The target was a response regulator from Leptospira levettii, possibly a single domain of it.

Target sequence: MIPEENRFVIQKNSSNQRKNKTILVVDDNELNLKVAFQFIRKCGFECQLASNGKEALQIVSKEKISLVLMDLQMPDWDGFVTTEKIRASGIFTPIIALTADVSIDVSNHVKRSGFLDIIHKPFLPEDLVNKIELYAE

Starting minibinder sequence: QRKPASQMTPKERRLASLDKLRFETGSRMLPRKLRREAEAAFARGDIAEVRRVLRSGRPSVRDYAEIADRVYDEIANN

In silico complex, binder last:
Amino acid sequence: MIPEENRFVIQKNSSNQRKNKTILVVDDNELNLKVAFQFIRKCGFECQLASNGKEALQIVSKEKISLVLMDLQMPDWDGFVTTEKIRASGIFTPIIALTADVSIDVSNHVKRSGFLDIIHKPFLPEDLVNKIELYAE
Amino acid sequence: QRKPASQMTPKERRLASLDKLRFETGSRMLPRKLRREAEAAFARGDIAEVRRVLRSGRPSVRDYAEIADRVYDEIANN
């Protein structure tokens, strides 16, 4: 007996829209990168990783990136410096800040910098996906 | 007994860091009672209990726990 009924129901497939969108995660902690990569890919997005600000600038300059998730606390170029460098290069890819610092001073700094929004670490998976859906171009 | 970081191999440090990341992220997604259980388990170094408590959470917490387990296995096997 050959059980080969291969009929497909046409699915509403938000993953087709997601496959065209590449998310760049910038974080100097390799474990943060690995976990974010697996989660973003599971959600159907393409994902690229940068471990520092200089690498992030190179990637957004050469690749079509729909959204950047930018860790604020990195050595050399922190997230603020990195974002400034990206904007000074004439690149206006959406950037969301990531931070463990909940102080009003950091929040105010993010608001007057080139960020669209902020996610506080440790982030909830639902918050991450919602922000990606809201801002990714 | 948990080794101090200076006596861990690089792989052991990565796995311990992942267990800490999993706890910090996962416990935030738990109701207060389960969060306290996870906190107590983590404080005594009982990582298996932390994993069990995270898996007793809602679907999004279980999805996160499964992703963290996958990353753990990748590191442990390489």
């Amino acid at each position: 007996m050959i059980p080969e009924e291969n009929r497909f129901v046409i699915q509403k497939n938000s993953s087709n829209q997601r496959k065209n969108k590449t998310i760049l995660v910038v974080d100097d902690n390799e474990l943060n990168l690995k976990v974010a990569f697996q989660f973003i890919r599971k959600c159907g997005f393409e994902c690229q990783l940068a471990s520092n600000g200089k690498e992030a600038l190179q990637i957004v300059s050469k690749e079509k990136i729909s959204l950047v998730l930018m860790d604020l606390q990195m050595p050399d170029w922190d997230g603020f410096v990195t974002t400034e460098k990206i904007r000074a290069s004439g690149i206006f890819t959406p950037i969301i800040a990531l931070t463990a610092d909940v102080s009003i001073d950091v929040s105010n700094h993010v608001k007057r910098s080139g960020f669209l929004d902020i996610i506080h670490k440790p982030f909830l998976p639902e918050d991450l996906v919602n922000k990606i859906e809201l801002y990714a171009e | 007994q948990r080794k101090p970081a200076s006596q861990m191999t690089p792989k052991e440090r990565r796995l311990a860091s992942l267990d800490k990341l999993r706890f910090e992220t996962g416990s935030r997604m738990l109701p207060r009672k389960l969060r306290r259980e996870a906190e107590a388990a983590f404080a005594r170094g009982d990582i298996a209990e932390v994993r069990r408590v995270l898996r007793s959470g809602r679907p999004s917490v279980r999805d996160y726990a499964e992703i963290a387990d996958r990353v753990y296995d990748e590191i442990a096997n390489n």

All structures and effects described here come from computational prediction, not measurement, and real binding may differ.

## Round 1: R14E, T25Y and Y64V

The starting binder, serving as the parent sequence, received R14E and T25Y in helix 1 and Y64V in helix 4. It had no reliable placement on the target, so the old residues had no assignable contacts. The combination was predicted to impair binding and was discarded. The variant also lacked a defined position, leaving the cause unknown.

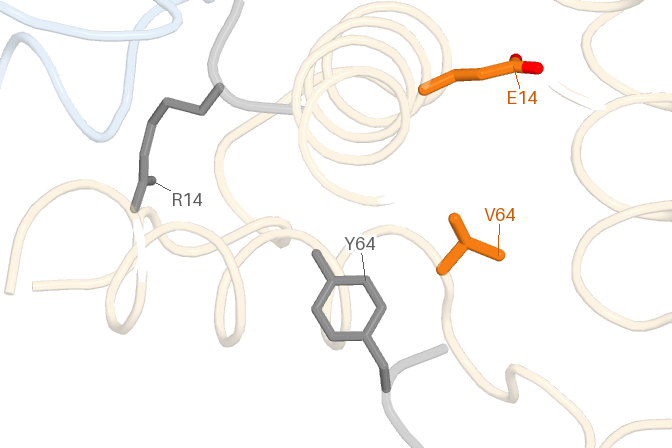
R14E and Y64V, with old side chains in gray and new ones in orange; target residues, blue in the close-ups, are too distant to appear here. In every panel, a dashed line is a polar contact in that particular model; some don't hold up in repeat predictions, and the text doesn't count them.

## Round 2: R70E

R70E reversed the charge of a helix 4 residue with no established partner. Predicted binding was essentially unchanged, and the parent sequence was kept. The glutamate had no dependable contact either.

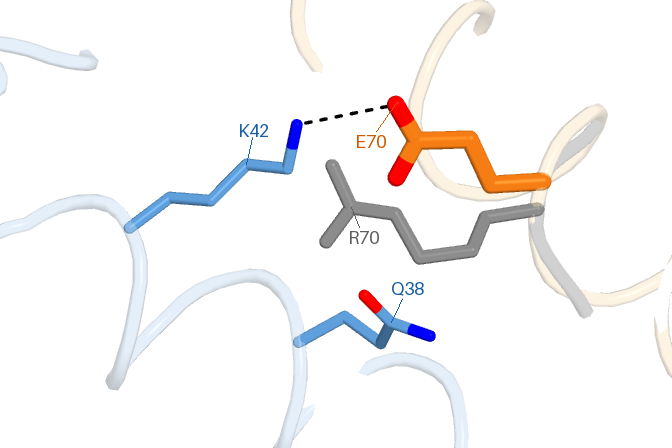
R70E with target residues Q38 and K42.

## Round 3: V71W

In helix 4, V71, whose contacts were likewise unknown, became a bulky tryptophan. The model predicted impaired binding, so valine stayed. The added hydrophobic surface did not settle the binder onto the target.

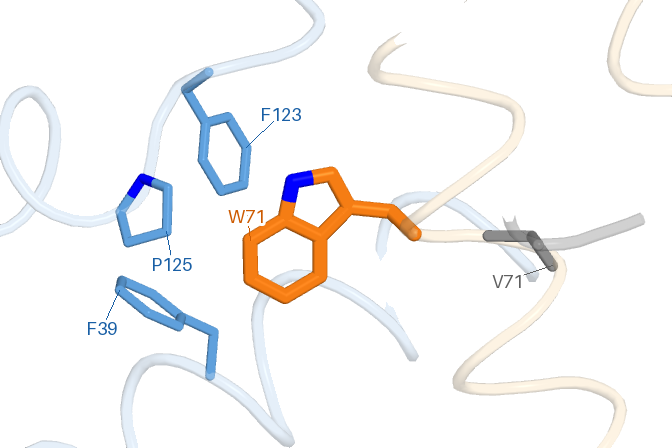
V71W with target residues F39, F123 and P125.

## Round 4: R14D, M29E and E66R

R14D and M29E made helix 1 more acidic, while E66R reversed a charge in helix 4. None of the old residues had a known partner. Together the changes were predicted to impair binding and were dropped. The binder's placement remained too uncertain to explain why.

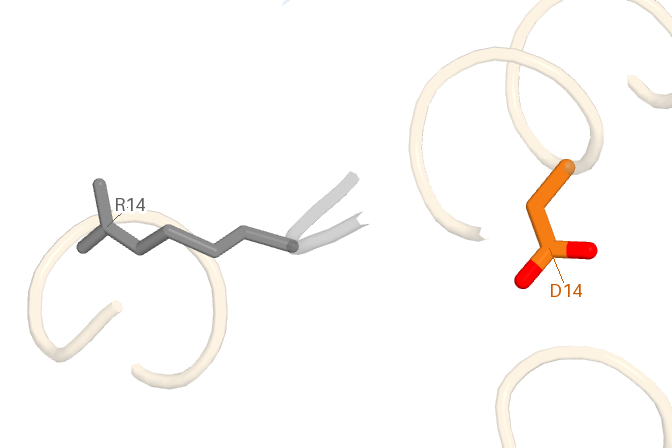
R14D, with no target residue close enough to draw.

## Round 5: E24D, R58I and I75N

E24D shortened an acid in helix 1, R58I removed a charge from a loop, and I75N made a helix 4 position polar, all at sites without defined contacts. Binding was expected to be impaired, and the set was rejected. No clear interface emerged.

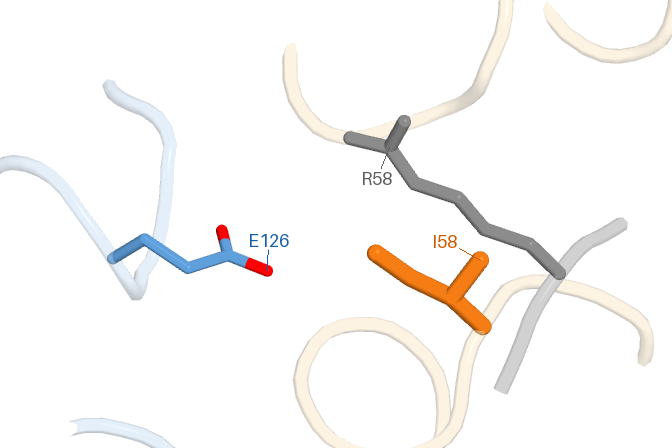
R58I with target residue E126.

## Round 6: L18I, E24I and E74T

L18I and E24I in helix 1 and E74T in helix 4 replaced residues with no identified partners. The prediction was impaired binding, and the parent sequence stood. Contacts stayed unresolved, although all three new residues were β-branched, a shape that generally suits helices less well.

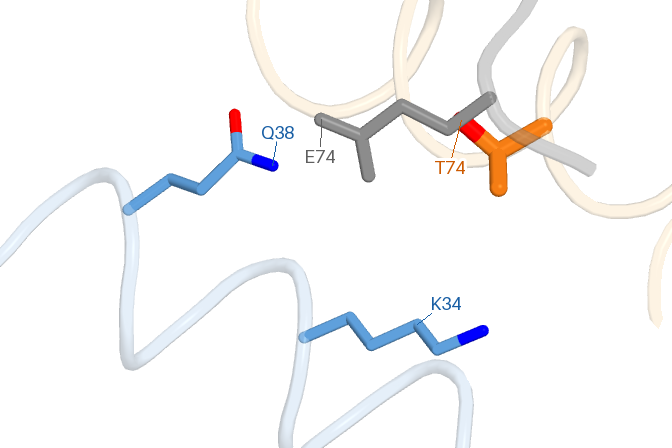
E74T with target residues K34 and Q38.

## Round 7: R58S

The binder's loop residue R58, with no assigned contact, became a small, neutral serine. This probably impaired predicted binding, and arginine was retained. Serine had no clear partner, but the agreement with round 5 tentatively suggested that arginine's charge or reach mattered.

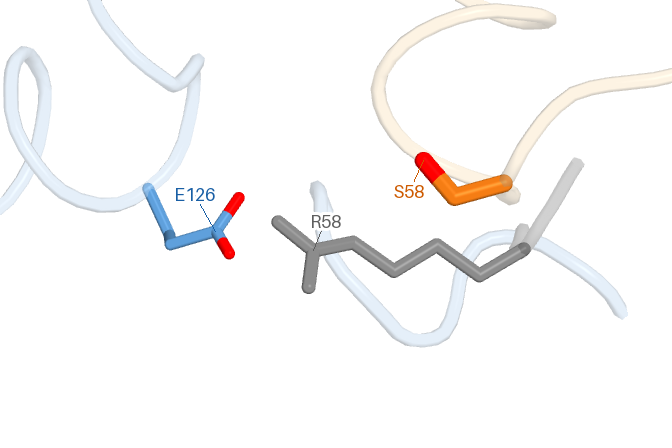
R58S with target residue E126.

## Round 8: T25Y

T25Y was now tested alone, at a helix 1 position still without known contacts. Impaired binding was the likely prediction, though not a certain one, and threonine stayed. The new ring found no reproducible place on the target, so the reason was unclear.

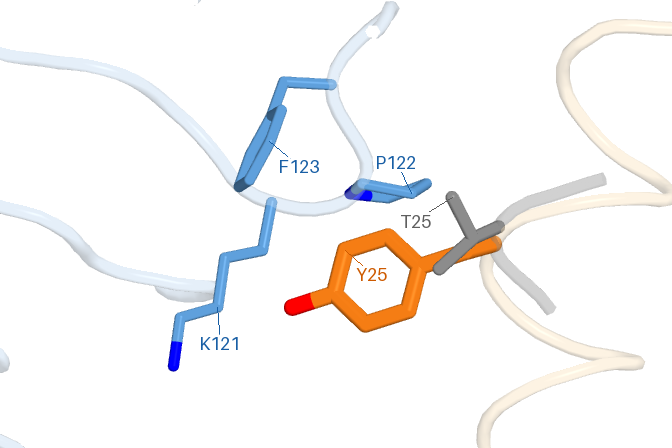
T25Y with target residues K121, P122 and F123.

## Round 9: E24P, I67L and R70D

E24P in helix 1 accompanied I67L and R70D in helix 4, again where no contacts could be assigned. The trio was predicted to impair binding and was set aside. Proline can disrupt a helix, but the still undefined complex could not implicate any single change.

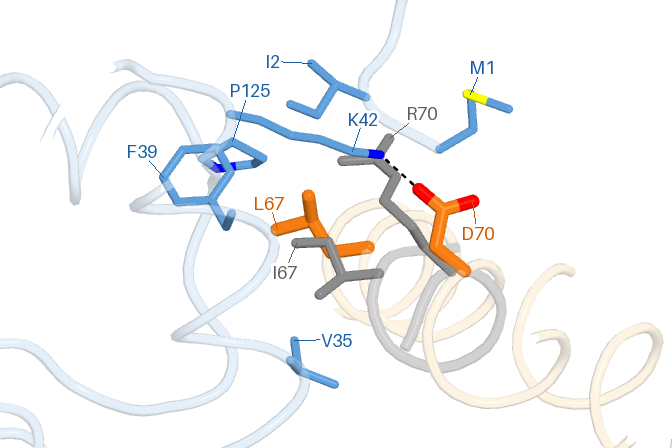
I67L and R70D with target residues including V35, F39, K42 and P125.

## Round 10: S17L, L21T and I67Q

S17L added hydrophobic bulk to helix 1, while L21T nearby and I67Q in helix 4 removed some. The original residues had no established partners. With binding predicted to be impaired, none was adopted. The variant offered no reliable contacts to account for this.

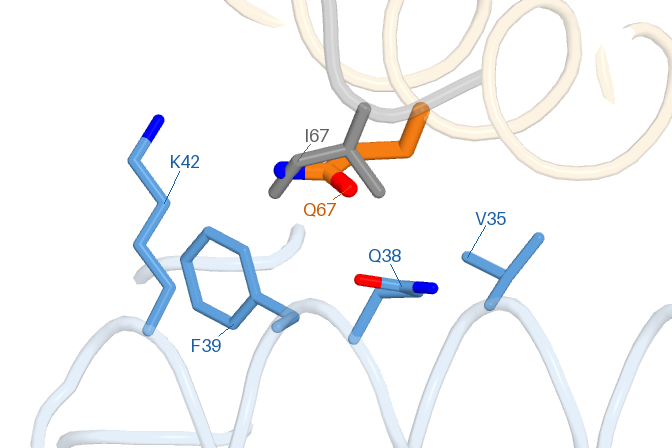
I67Q with target residues V35, Q38, F39 and K42.

## Round 11: A68Y

A68Y placed a large aromatic side chain in helix 4, where the small alanine had no defined contact. This single change was predicted to improve binding greatly, and the variant became the parent sequence.

The binder now had a defined position, with Y68 resting against the target's V35. The ring probably reached a hydrophobic surface that alanine was too short to cover, helping to anchor the helix. Since tryptophan at position 71 had not helped, the location of the added bulk seemed to matter.

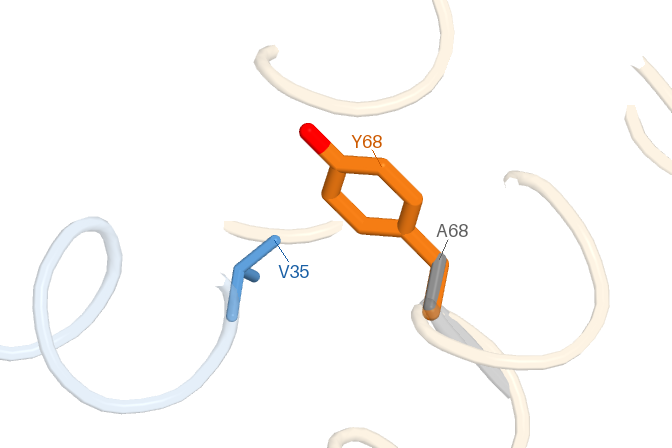
A68Y with target residue V35.

## Round 12: V71L

V71L added one carbon to a helix 4 side chain that lay against the target's K34 and V35. It was predicted to impair binding, and valine was kept.

Leucine maintained both contacts and also reached the target's Q38, but the hydrogen bond between Q38 and the binder's E74 disappeared. The longer side chain may have crowded this region. Together with round 3, this suggested a preference for a compact residue.

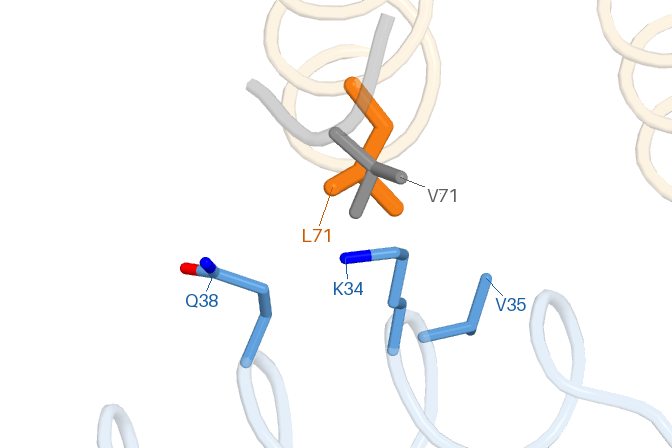
V71L with target residues K34, V35 and Q38.

## Round 13: S17A, A65M and R70E

S17A altered a helix 1 residue that only grazed the target's L31. In helix 4, A65M replaced a residue with no persistent target contact, and R70E replaced an arginine that hydrogen-bonded to the target's Q38. A large improvement in binding was predicted, and all three changes entered the parent sequence.

A17 still only grazed L31 and M65 made no lasting contact, but E70 formed a salt bridge with the target's K42. Placing an acid beside this lysine was a plausible source of the gain, although alanine and methionine, both good helix formers, could have contributed. R70E alone had made no appreciable difference in round 2, so any benefit from it presumably depended on Y68 or the accompanying changes.

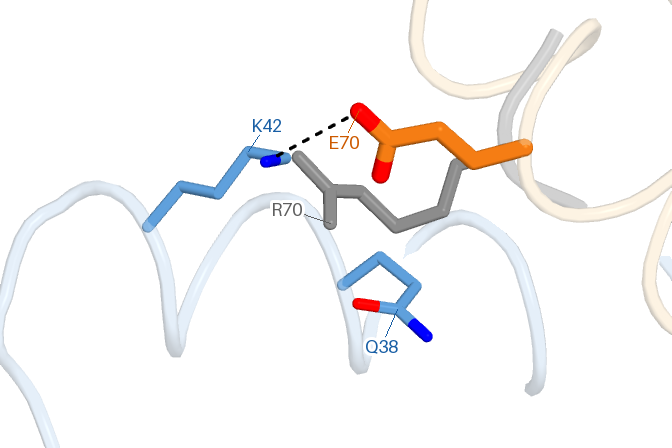
R70E with target residues Q38 and K42.

## Round 14: R14K, Y64W and I75F

R14K changed a helix 1 arginine that formed a salt bridge with the target's E30, close to the like-charged K34. In helix 4, Y64W enlarged a ring lying against the target's F39 and P125, and I75F replaced a residue that brushed L31 and K34. Binding was predicted to be severely impaired, and the set was discarded.

K14 preserved the salt bridge, and W64 added the target's V35 and F123 to its contacts. However, F75 had no consistent contact, and the binder's L21 lost its packing against the target's L31 and N32. The larger rings may have displaced helix 1, though the changes were not tested separately.

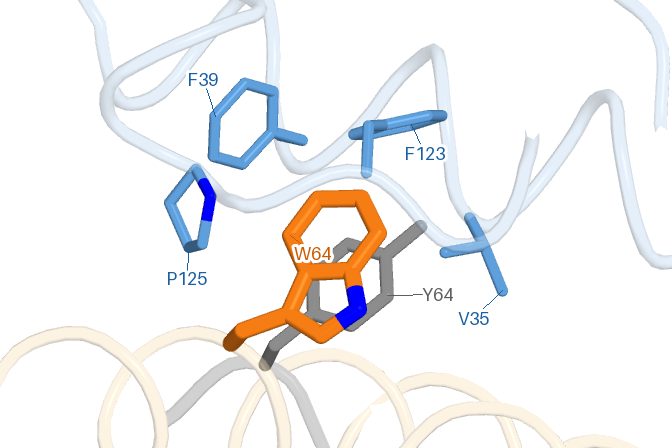
Y64W with target residues V35, F39, F123 and P125.

## Round 15: I67Y

I67Y replaced a helix 4 isoleucine nestled among the target's V35, Q38, F39 and K42. The change was predicted to impair binding greatly, so isoleucine remained.

Tyrosine kept the other contacts but lost V35. Its long, flat ring probably fitted this site less closely than the branched isoleucine. Leucine and glutamine here had also appeared in rejected variants, though only alongside other changes.

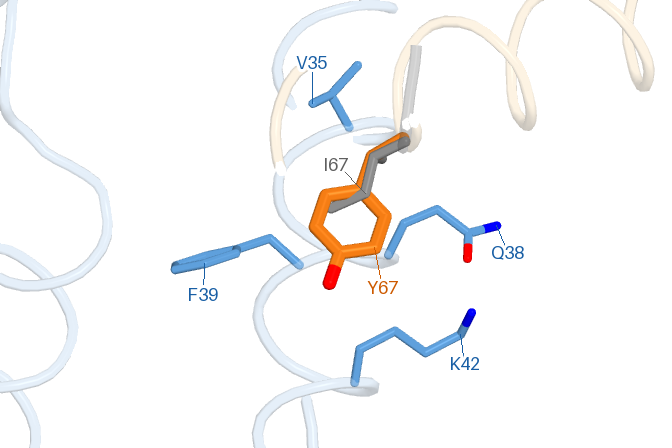
I67Y with target residues V35, Q38, F39 and K42.

## Round 16: E74D

E74D shortened a helix 4 acid that now had only marginal contact with the target's K34 and Q38. Predicted binding stayed about the same, and the parent sequence was retained. Aspartate skimmed K34 alone, suggesting that this peripheral position contributed little in the current design.

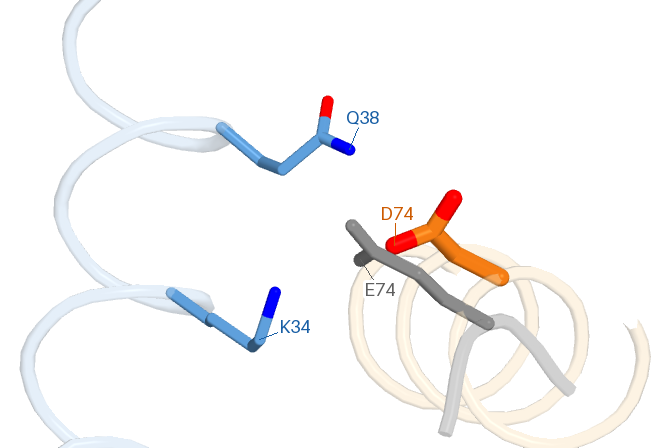
E74D with target residues K34 and Q38.

## The resulting design and the target's preferences

The best design came from round 13. It carried S17A, A65M, A68Y and R70E, had a confidently modelled interface, and was predicted to bind far better than the starting binder.

Final sequence: QRKPASQMTPKERRLAALDKLRFETGSRMLPRKLRREAEAAFARGDIAEVRRVLRSGRPSVRDYMEIYDEVYDEIANN

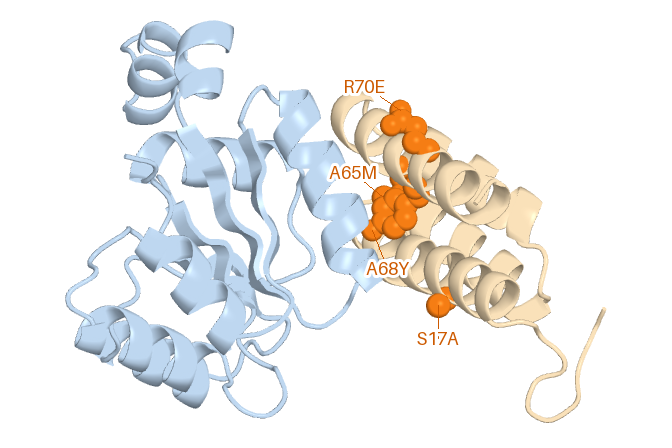
The final complex, with the target in pale blue, the binder in pale orange and the changed side chains as orange spheres.

The predictions favored a hydrophobic center built from binder helix 4: tyrosine at 68 against the target's V35, isoleucine at 67 among V35, Q38, F39 and K42, and compact valine at 71 against K34 and V35. Y64 covered the target's F39 and P125. Helix 1 extended the interface, with L18 and L21 on the target's L31, L21 also on N32, R28 on P122 and M29 on P125.

Around this center, the favored design matched the target's charges. Binder E70 paired with K42, R14 with E30, and R58 with E126, which also accepted a hydrogen bond from binder S60. Most of these pairings were not tested individually.

The predictions argued against larger side chains at 67 and 71 and, less firmly, against removing R58 or placing tyrosine at 25. Added bulk was favored at position 68, where it met a hydrophobic surface, but extra contacts were no advantage in variants that lost existing ones.